# Changing a minibinder against the Cleopatravirinae tail fibers protein

The tail fibers protein of Cleopatravirinae presents a largely helical surface, bordered by loops, where nonpolar side chains lie among charged and polar ones. A three-helix minibinder of 63 residues covers this surface. All structures and binding effects described here are computed, and none has been measured.

Target sequence: MATDVIKIQANIVSKGDILVYARKKYTIVYTLHFGSTVQLQYDGGYFNFNEGRIVEIVDKRIEMPTIGFPNQIHPVFLPVENNMETLNIQNAIEAQRILLQKLEQMLDLQQLAPTEDGKIAIGNCNIRVDKASIVKAARDEMKVAASKSAELIKKL

Starting binder: DEEEEEEAFRKAFREHLAASGGNPREILRFLRDFNDYMARNGSSKRLLSFRSEAIQIFLDLVQ

Each variant is built on and compared with the template, the best design up to that point. Changed residues always belong to the binder.

## Glu4→Arg/Arg51→His

Glu4, in helix 1, grazes target Ile67. Arg51, in helix 3, hydrogen-bonds to target Gln96 and packs against it and Leu100.

The variant is a better predicted binder and becomes the template. Arg4 makes no lasting contact, while His51 keeps the bond and packing with Gln96 but leaves Leu100. The compact histidine may suit this polar partner, although the gain cannot be assigned to either change.

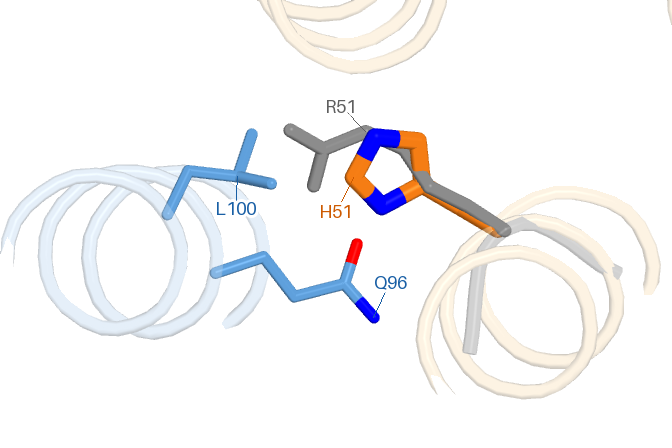
Arg51→His beside target Gln96 and Leu100, with the old side chain gray, the new one orange and target residues blue. Throughout, dashed lines are the polar contacts of just the one model drawn; some don't hold up in repeat predictions, and the text doesn't count them.

## Leu28→Phe/Leu48→Trp

Leu28, in helix 2, rests on target Glu104. Leu48, in helix 3, packs against target Ala92, Ile93 and Ile153, and its backbone hydrogen-bonds to Gln96.

Together these changes are predicted to diminish binding. Phe28 additionally reaches target Ser14 and Leu100, while Trp48 reaches Leu156 and bonds to the Ala92 backbone. The added contacts do not explain the loss, but one or both rings may be too bulky to sit comfortably.

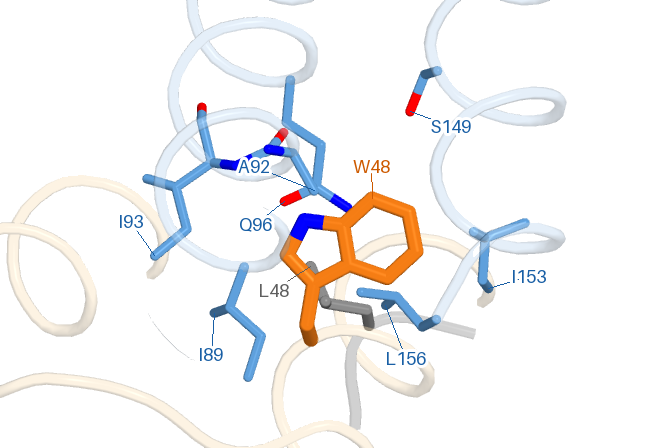
Leu48→Trp among target Ile89, Ala92, Ile93, Gln96, Ile153 and Leu156.

## Phe34→Leu/Phe58→Leu

Phe34, in helix 2, lies against target Met64, and Phe58, in helix 3, against target Leu103.

This pair is predicted to boost binding and is carried forward in the new template. Leu34 only brushes Met64, and Leu58 stays on Leu103. Binder Val62 now packs against target Leu103 and Met106, and binder Leu48 reaches target Leu156. Smaller side chains may let helix 3 settle more snugly, though neither change is tested alone.

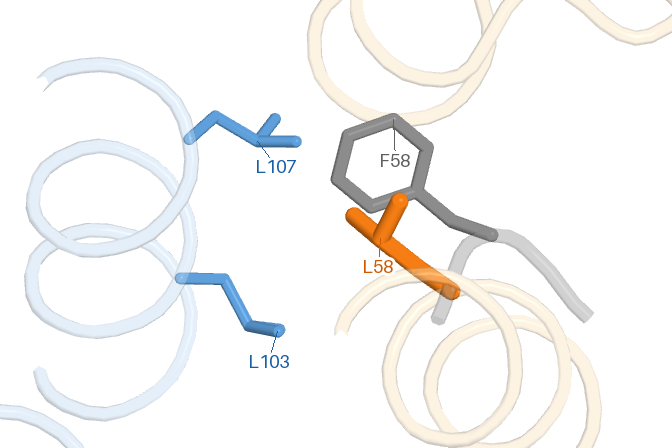
Phe58→Leu next to target Leu103 and Leu107.

## Ala12→Met/Ser52→Gln

Ala12, in helix 1, sits on target Pro65. Ser52, in helix 3, has only glancing contact with target Gln96 and Ile153.

Predicted binding is essentially unchanged, so the template stays. Met12 extends to target Met64, and Gln52 hydrogen-bonds to Gln96 and Ser149. However, the binder shifts, and its Leu48 and Val62 leave target Leu156 and Leu103, respectively. Gains and losses may cancel.

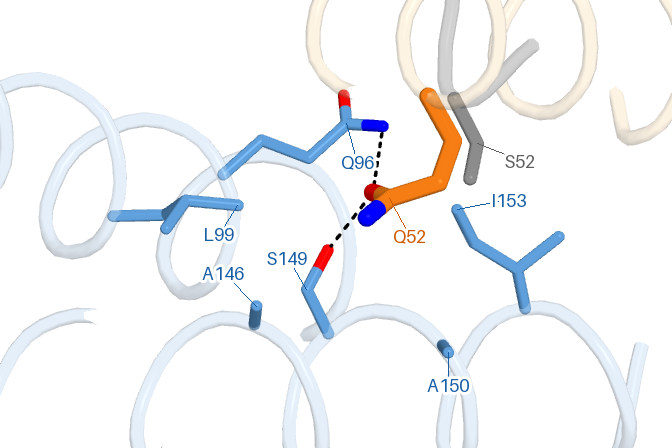
Ser52→Gln near target Gln96, Ser149 and Ile153.

## His16→Asn/Tyr37→Arg

His16, in helix 1, brushes target Ile62, while Tyr37, in helix 2, skims target Met64, Pro65 and Phe69.

The changes are predicted to be tolerated, without improving on the template. Asn16 and Arg37 remain in only faint contact with the same loop region, which suggests that these positions contribute little.

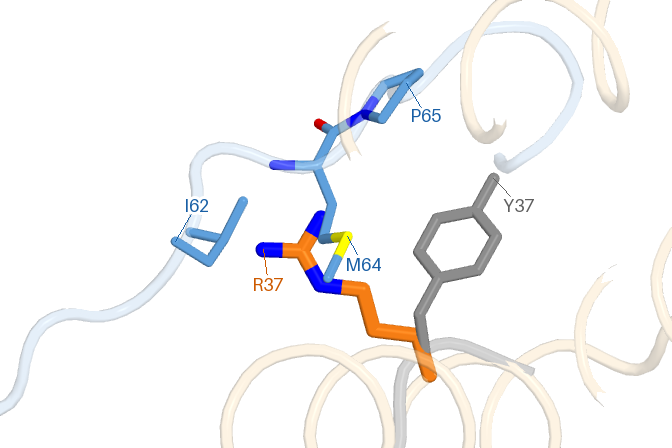
Tyr37→Arg near target Ile62, Met64 and Pro65, with the old binder laid onto the new pose.

## Glu5→Leu/Ile55→Met

Glu5, in helix 1, packs against target Ile67. Ile55, in helix 3, nestles against target Gln96, Leu99 and Leu100.

The variant is predicted to bind about as well as the template, which is retained. Leu5 meets target Phe69 instead, and Met55 keeps the isoleucine's partners while reaching Leu103. A flexible nonpolar chain appears to serve this leucine-rich patch equally well.

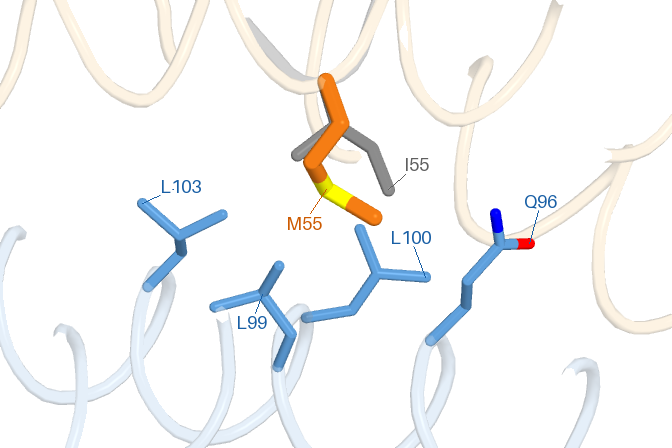
Ile55→Met against target Gln96, Leu99, Leu100 and Leu103.

## Arg29→Gln/Ile55→Lys

Arg29, in helix 2, hydrogen-bonds to the backbone of target Lys60 and packs against target Ile62. Ile55 covers target Gln96, Leu99 and Leu100.

This combination is predicted to be severely damaging. Gln29 has no stable partner, Lys55 retains only Leu99, and the backbone of binder Leu48 loses its bond to Gln96. Placing a charge among leucines is a plausible cause, since lysine must give up water without finding an opposite charge. The lost arginine contacts could also contribute.

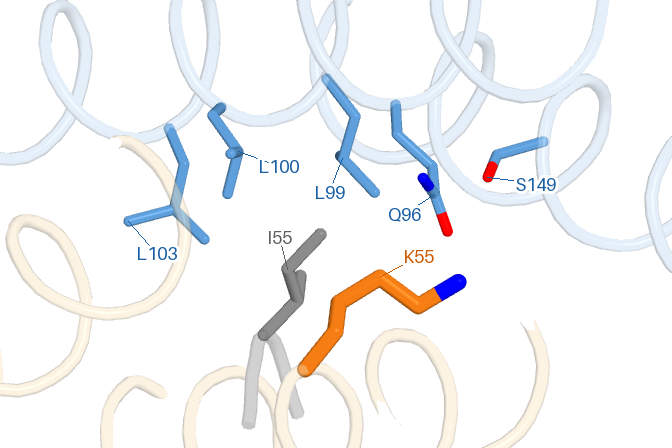
Ile55→Lys near target Gln96, Leu99, Leu100 and Leu103.

## Arg25→Tyr/Arg29→Tyr

Arg25, in helix 2, forms a salt bridge with target Asp108, hydrogen-bonds to Gln111 and the Leu107 backbone, and packs on Leu107. Arg29 holds target Lys60 and Ile62.

The predicted effect is neutral, and the template stands. Tyr25 packs against Leu107 and Gln111 and hydrogen-bonds to Asp108, apparently compensating for the salt bridge. Tyr29 merely grazes target Glu104. The Arg29 contacts thus seem dispensable, which points to Lys55 as the likelier problem in the preceding variant.

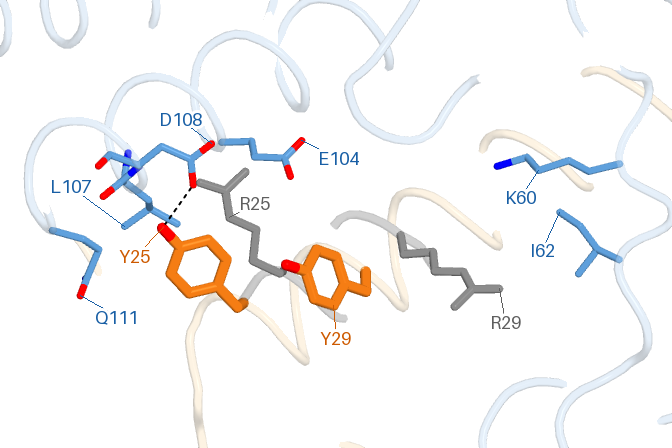
Arg25→Tyr/Arg29→Tyr with target Lys60, Ile62, Glu104, Leu107, Asp108 and Gln111.

## Tyr37→Leu/Lys45→Ile

Tyr37 lightly touches target Met64, Pro65 and Phe69. Lys45, in helix 3, packs against target Leu156 and hydrogen-bonds to its backbone.

No clear change in binding is predicted, and neither change is kept. Leu37 packs on Phe69, and Ile45 trades the hydrogen bond for contact with target Ile89. Binder Val62 meanwhile loses target Gln110 and Met142, possibly offsetting the new packing.

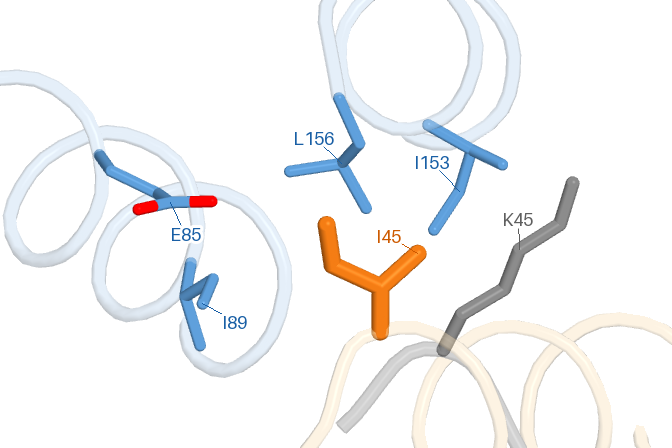
Lys45→Ile near target Glu85, Ile89, Ile153 and Leu156.

## Tyr37→Leu/Arg40→Gln

Tyr37, at the fringe of target Met64, Pro65 and Phe69, is now changed with Arg40, which lies in helix 2 near the like charge of target Arg61.

Predicted binding stays level, as does the choice of template. Leu37 again finds Phe69, and Gln40 has no steady contact. Removing the charge brings no evident benefit, perhaps because water already screens the repulsion.

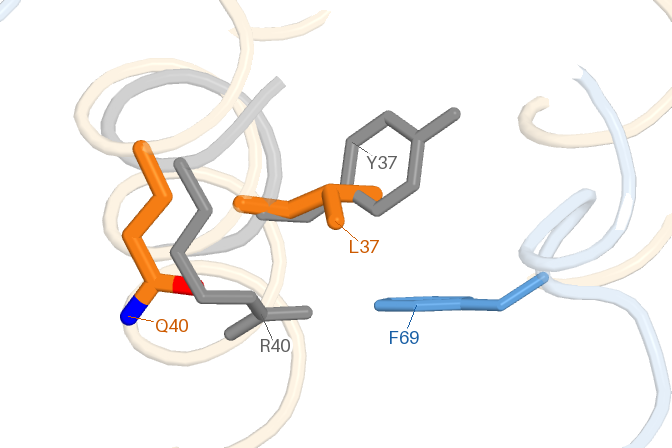
Tyr37→Leu/Arg40→Gln with target Phe69, the old binder laid onto the new pose.

## Arg40→Lys/Ile55→Leu

Arg40 sits close to target Arg61, and Ile55 contacts target Gln96, Leu99 and Leu100.

Both changes together are predicted to be tolerated but do not displace the template. Lys40 packs against Arg61 and bonds to its backbone, while Leu55 preserves the isoleucine's contacts. As with methionine, nonpolar character seems to matter more at position 55 than exact shape.

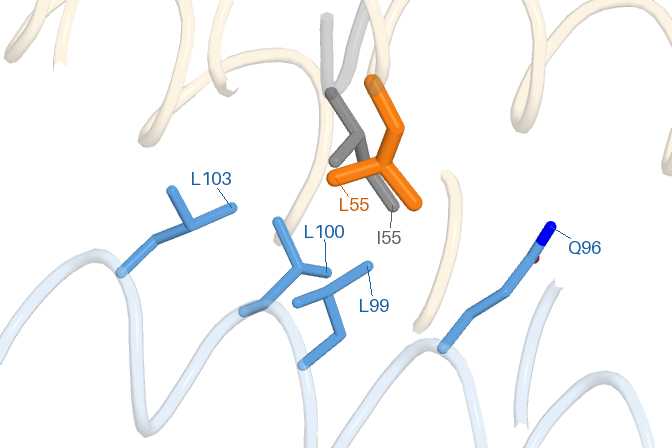
Ile55→Leu against target Gln96, Leu99, Leu100 and Leu103.

## Pro24→Tyr/Leu28→Phe

Pro24, in helix 2, rests on target Leu107. In the current template, Leu28 packs against target Leu100 and Glu104.

The result is a poorer predicted binder. Tyr24 hydrogen-bonds to target Asp108 and Gln111, and Phe28 spreads onto Leu103 and Leu107. Yet binder Arg25, Ile55 and Leu58 lose packing on target Leu107, Gln96 and Leu103, respectively, suggesting that the rings crowd out their neighbors. Phe28 appears in another unfavorable variant too, making it suspect, though it is never isolated.

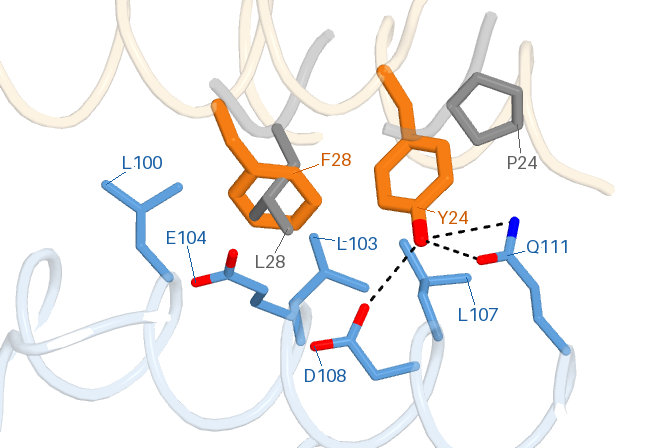
Pro24→Tyr/Leu28→Phe along target Leu100, Leu103, Glu104, Leu107, Asp108 and Gln111.

## Glu5→Val/Asn35→Asp

Glu5 leans on target Ile67. Asn35, in helix 2, packs against target Arg97 and hydrogen-bonds to the Ile93 backbone.

The variant is predicted to bind neither better nor worse, leaving the template in place. Val5 meets target Ile73 and Val76, and Asp35 forms a salt bridge with Arg97. Binder Asp36 already pairs with that arginine in the template, so another acid may add little.

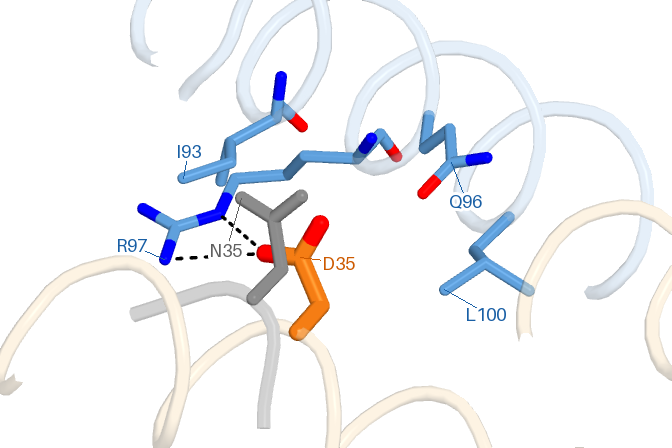
Asn35→Asp near target Ile93, Gln96, Arg97 and Leu100.

## Arg32→Glu/Leu34→Val

Arg32, in helix 2, forms a salt bridge with target Asp17, and Leu34 just reaches target Met64.

Predicted binding holds steady, and the template is unchanged. Glu32 loses the bridge and approaches the like charge of target Glu104, but it packs on Leu100, while Val34 packs on Met64. Either the bridge is worth little or the new packing compensates.

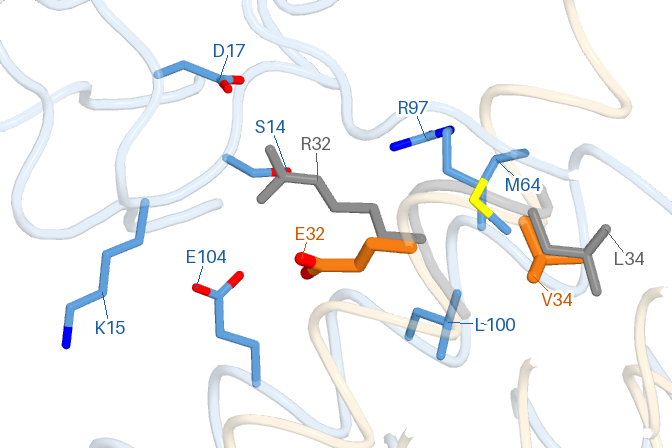
Arg32→Glu/Leu34→Val with target Asp17, Met64, Leu100 and Glu104.

## Phe9→Ile/Phe30→Asp

Phe9, in helix 1, covers target Met64 and Pro65. Phe30, in helix 2, also packs against Met64.

This variant is predicted to bind worse. The binder shifts, leaving Ile9 grazing target Ile73 and Asp30 against Ile67, and binder Val62 loses target Gln110 and Met142. The rings probably steady the binder on the nonpolar loop and may also support its own core, but their separate contributions are unknown.

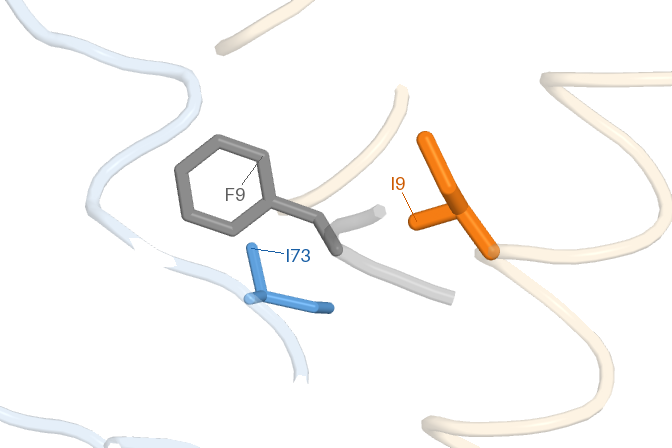
Phe9→Ile near target Ile73, with the old binder laid onto the new pose.

## Arg40→Lys/Leu48→Gln

Arg40 neighbors target Arg61. Leu48 packs among target Ile89, Ala92, Ile93 and Leu156, with its backbone bonded to Gln96.

The predicted effect is negligible, so the template remains. Lys40 makes no lasting contact here, and Gln48 keeps only Leu156 and the backbone bond. The contacts do not explain why losing so much packing costs so little.

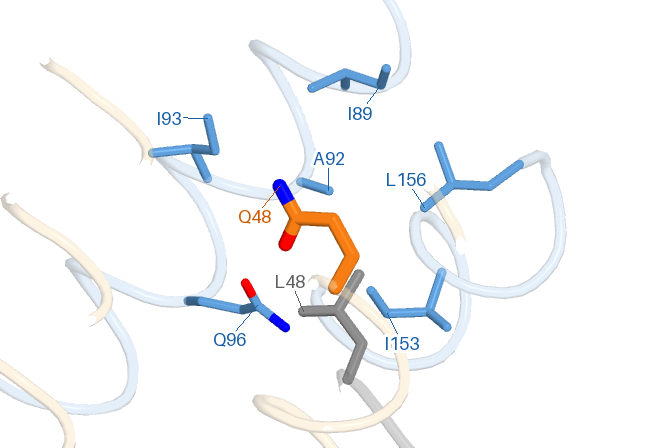
Leu48→Gln among target Ile89, Ala92, Ile93, Gln96, Ile153 and Leu156.

## The final design

The best design carries Glu4→Arg/Phe34→Leu/Arg51→His/Phe58→Leu. It is predicted to bind far better than the starting binder, with a confidently modelled interface.

Final binder: DEEREEEAFRKAFREHLAASGGNPREILRFLRDLNDYMARNGSSKRLLSFHSEAIQILLDLVQ

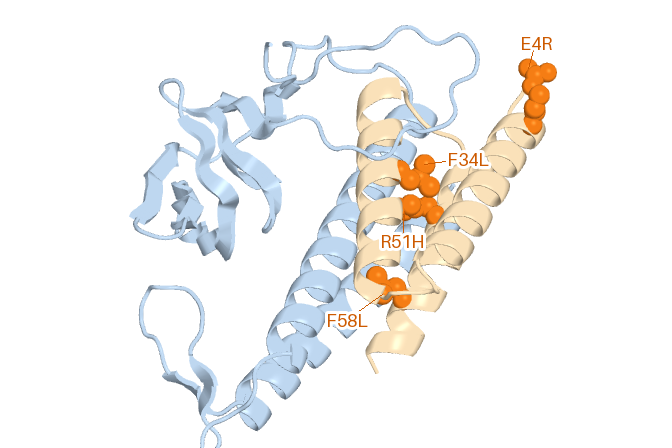
The final complex, with the target pale blue, the binder pale orange and side chains that differ from the start as orange spheres.

## What this target wants from a binder

The predictions favor medium-sized nonpolar side chains along the target helix bearing Leu99, Leu100, Leu103 and Leu107. Binder Leu28, Leu31, Ile55, Leu58, Leu59 and Val62 cover this stripe, and position 55 also accepts leucine or methionine. Binder Phe9 and Phe30 on target Met64 appear worth keeping.

Around this center, the favored design pairs binder His51 and the Leu48 backbone with target Gln96, and uses leucine rather than phenylalanine at binder positions 34 and 58. Binder positions 5, 25, 32, 35, 37, 40 and 45 tolerate different chemistry, and new salt bridges or hydrogen bonds there bring no predicted gain.

The predictions argue against lysine at binder position 55, large rings at 24, 28 and 48, and replacing both Phe9 and Phe30. Because all changes come in pairs, these warnings are inferences, but together they favor a snug nonpolar fit over simply adding contacts.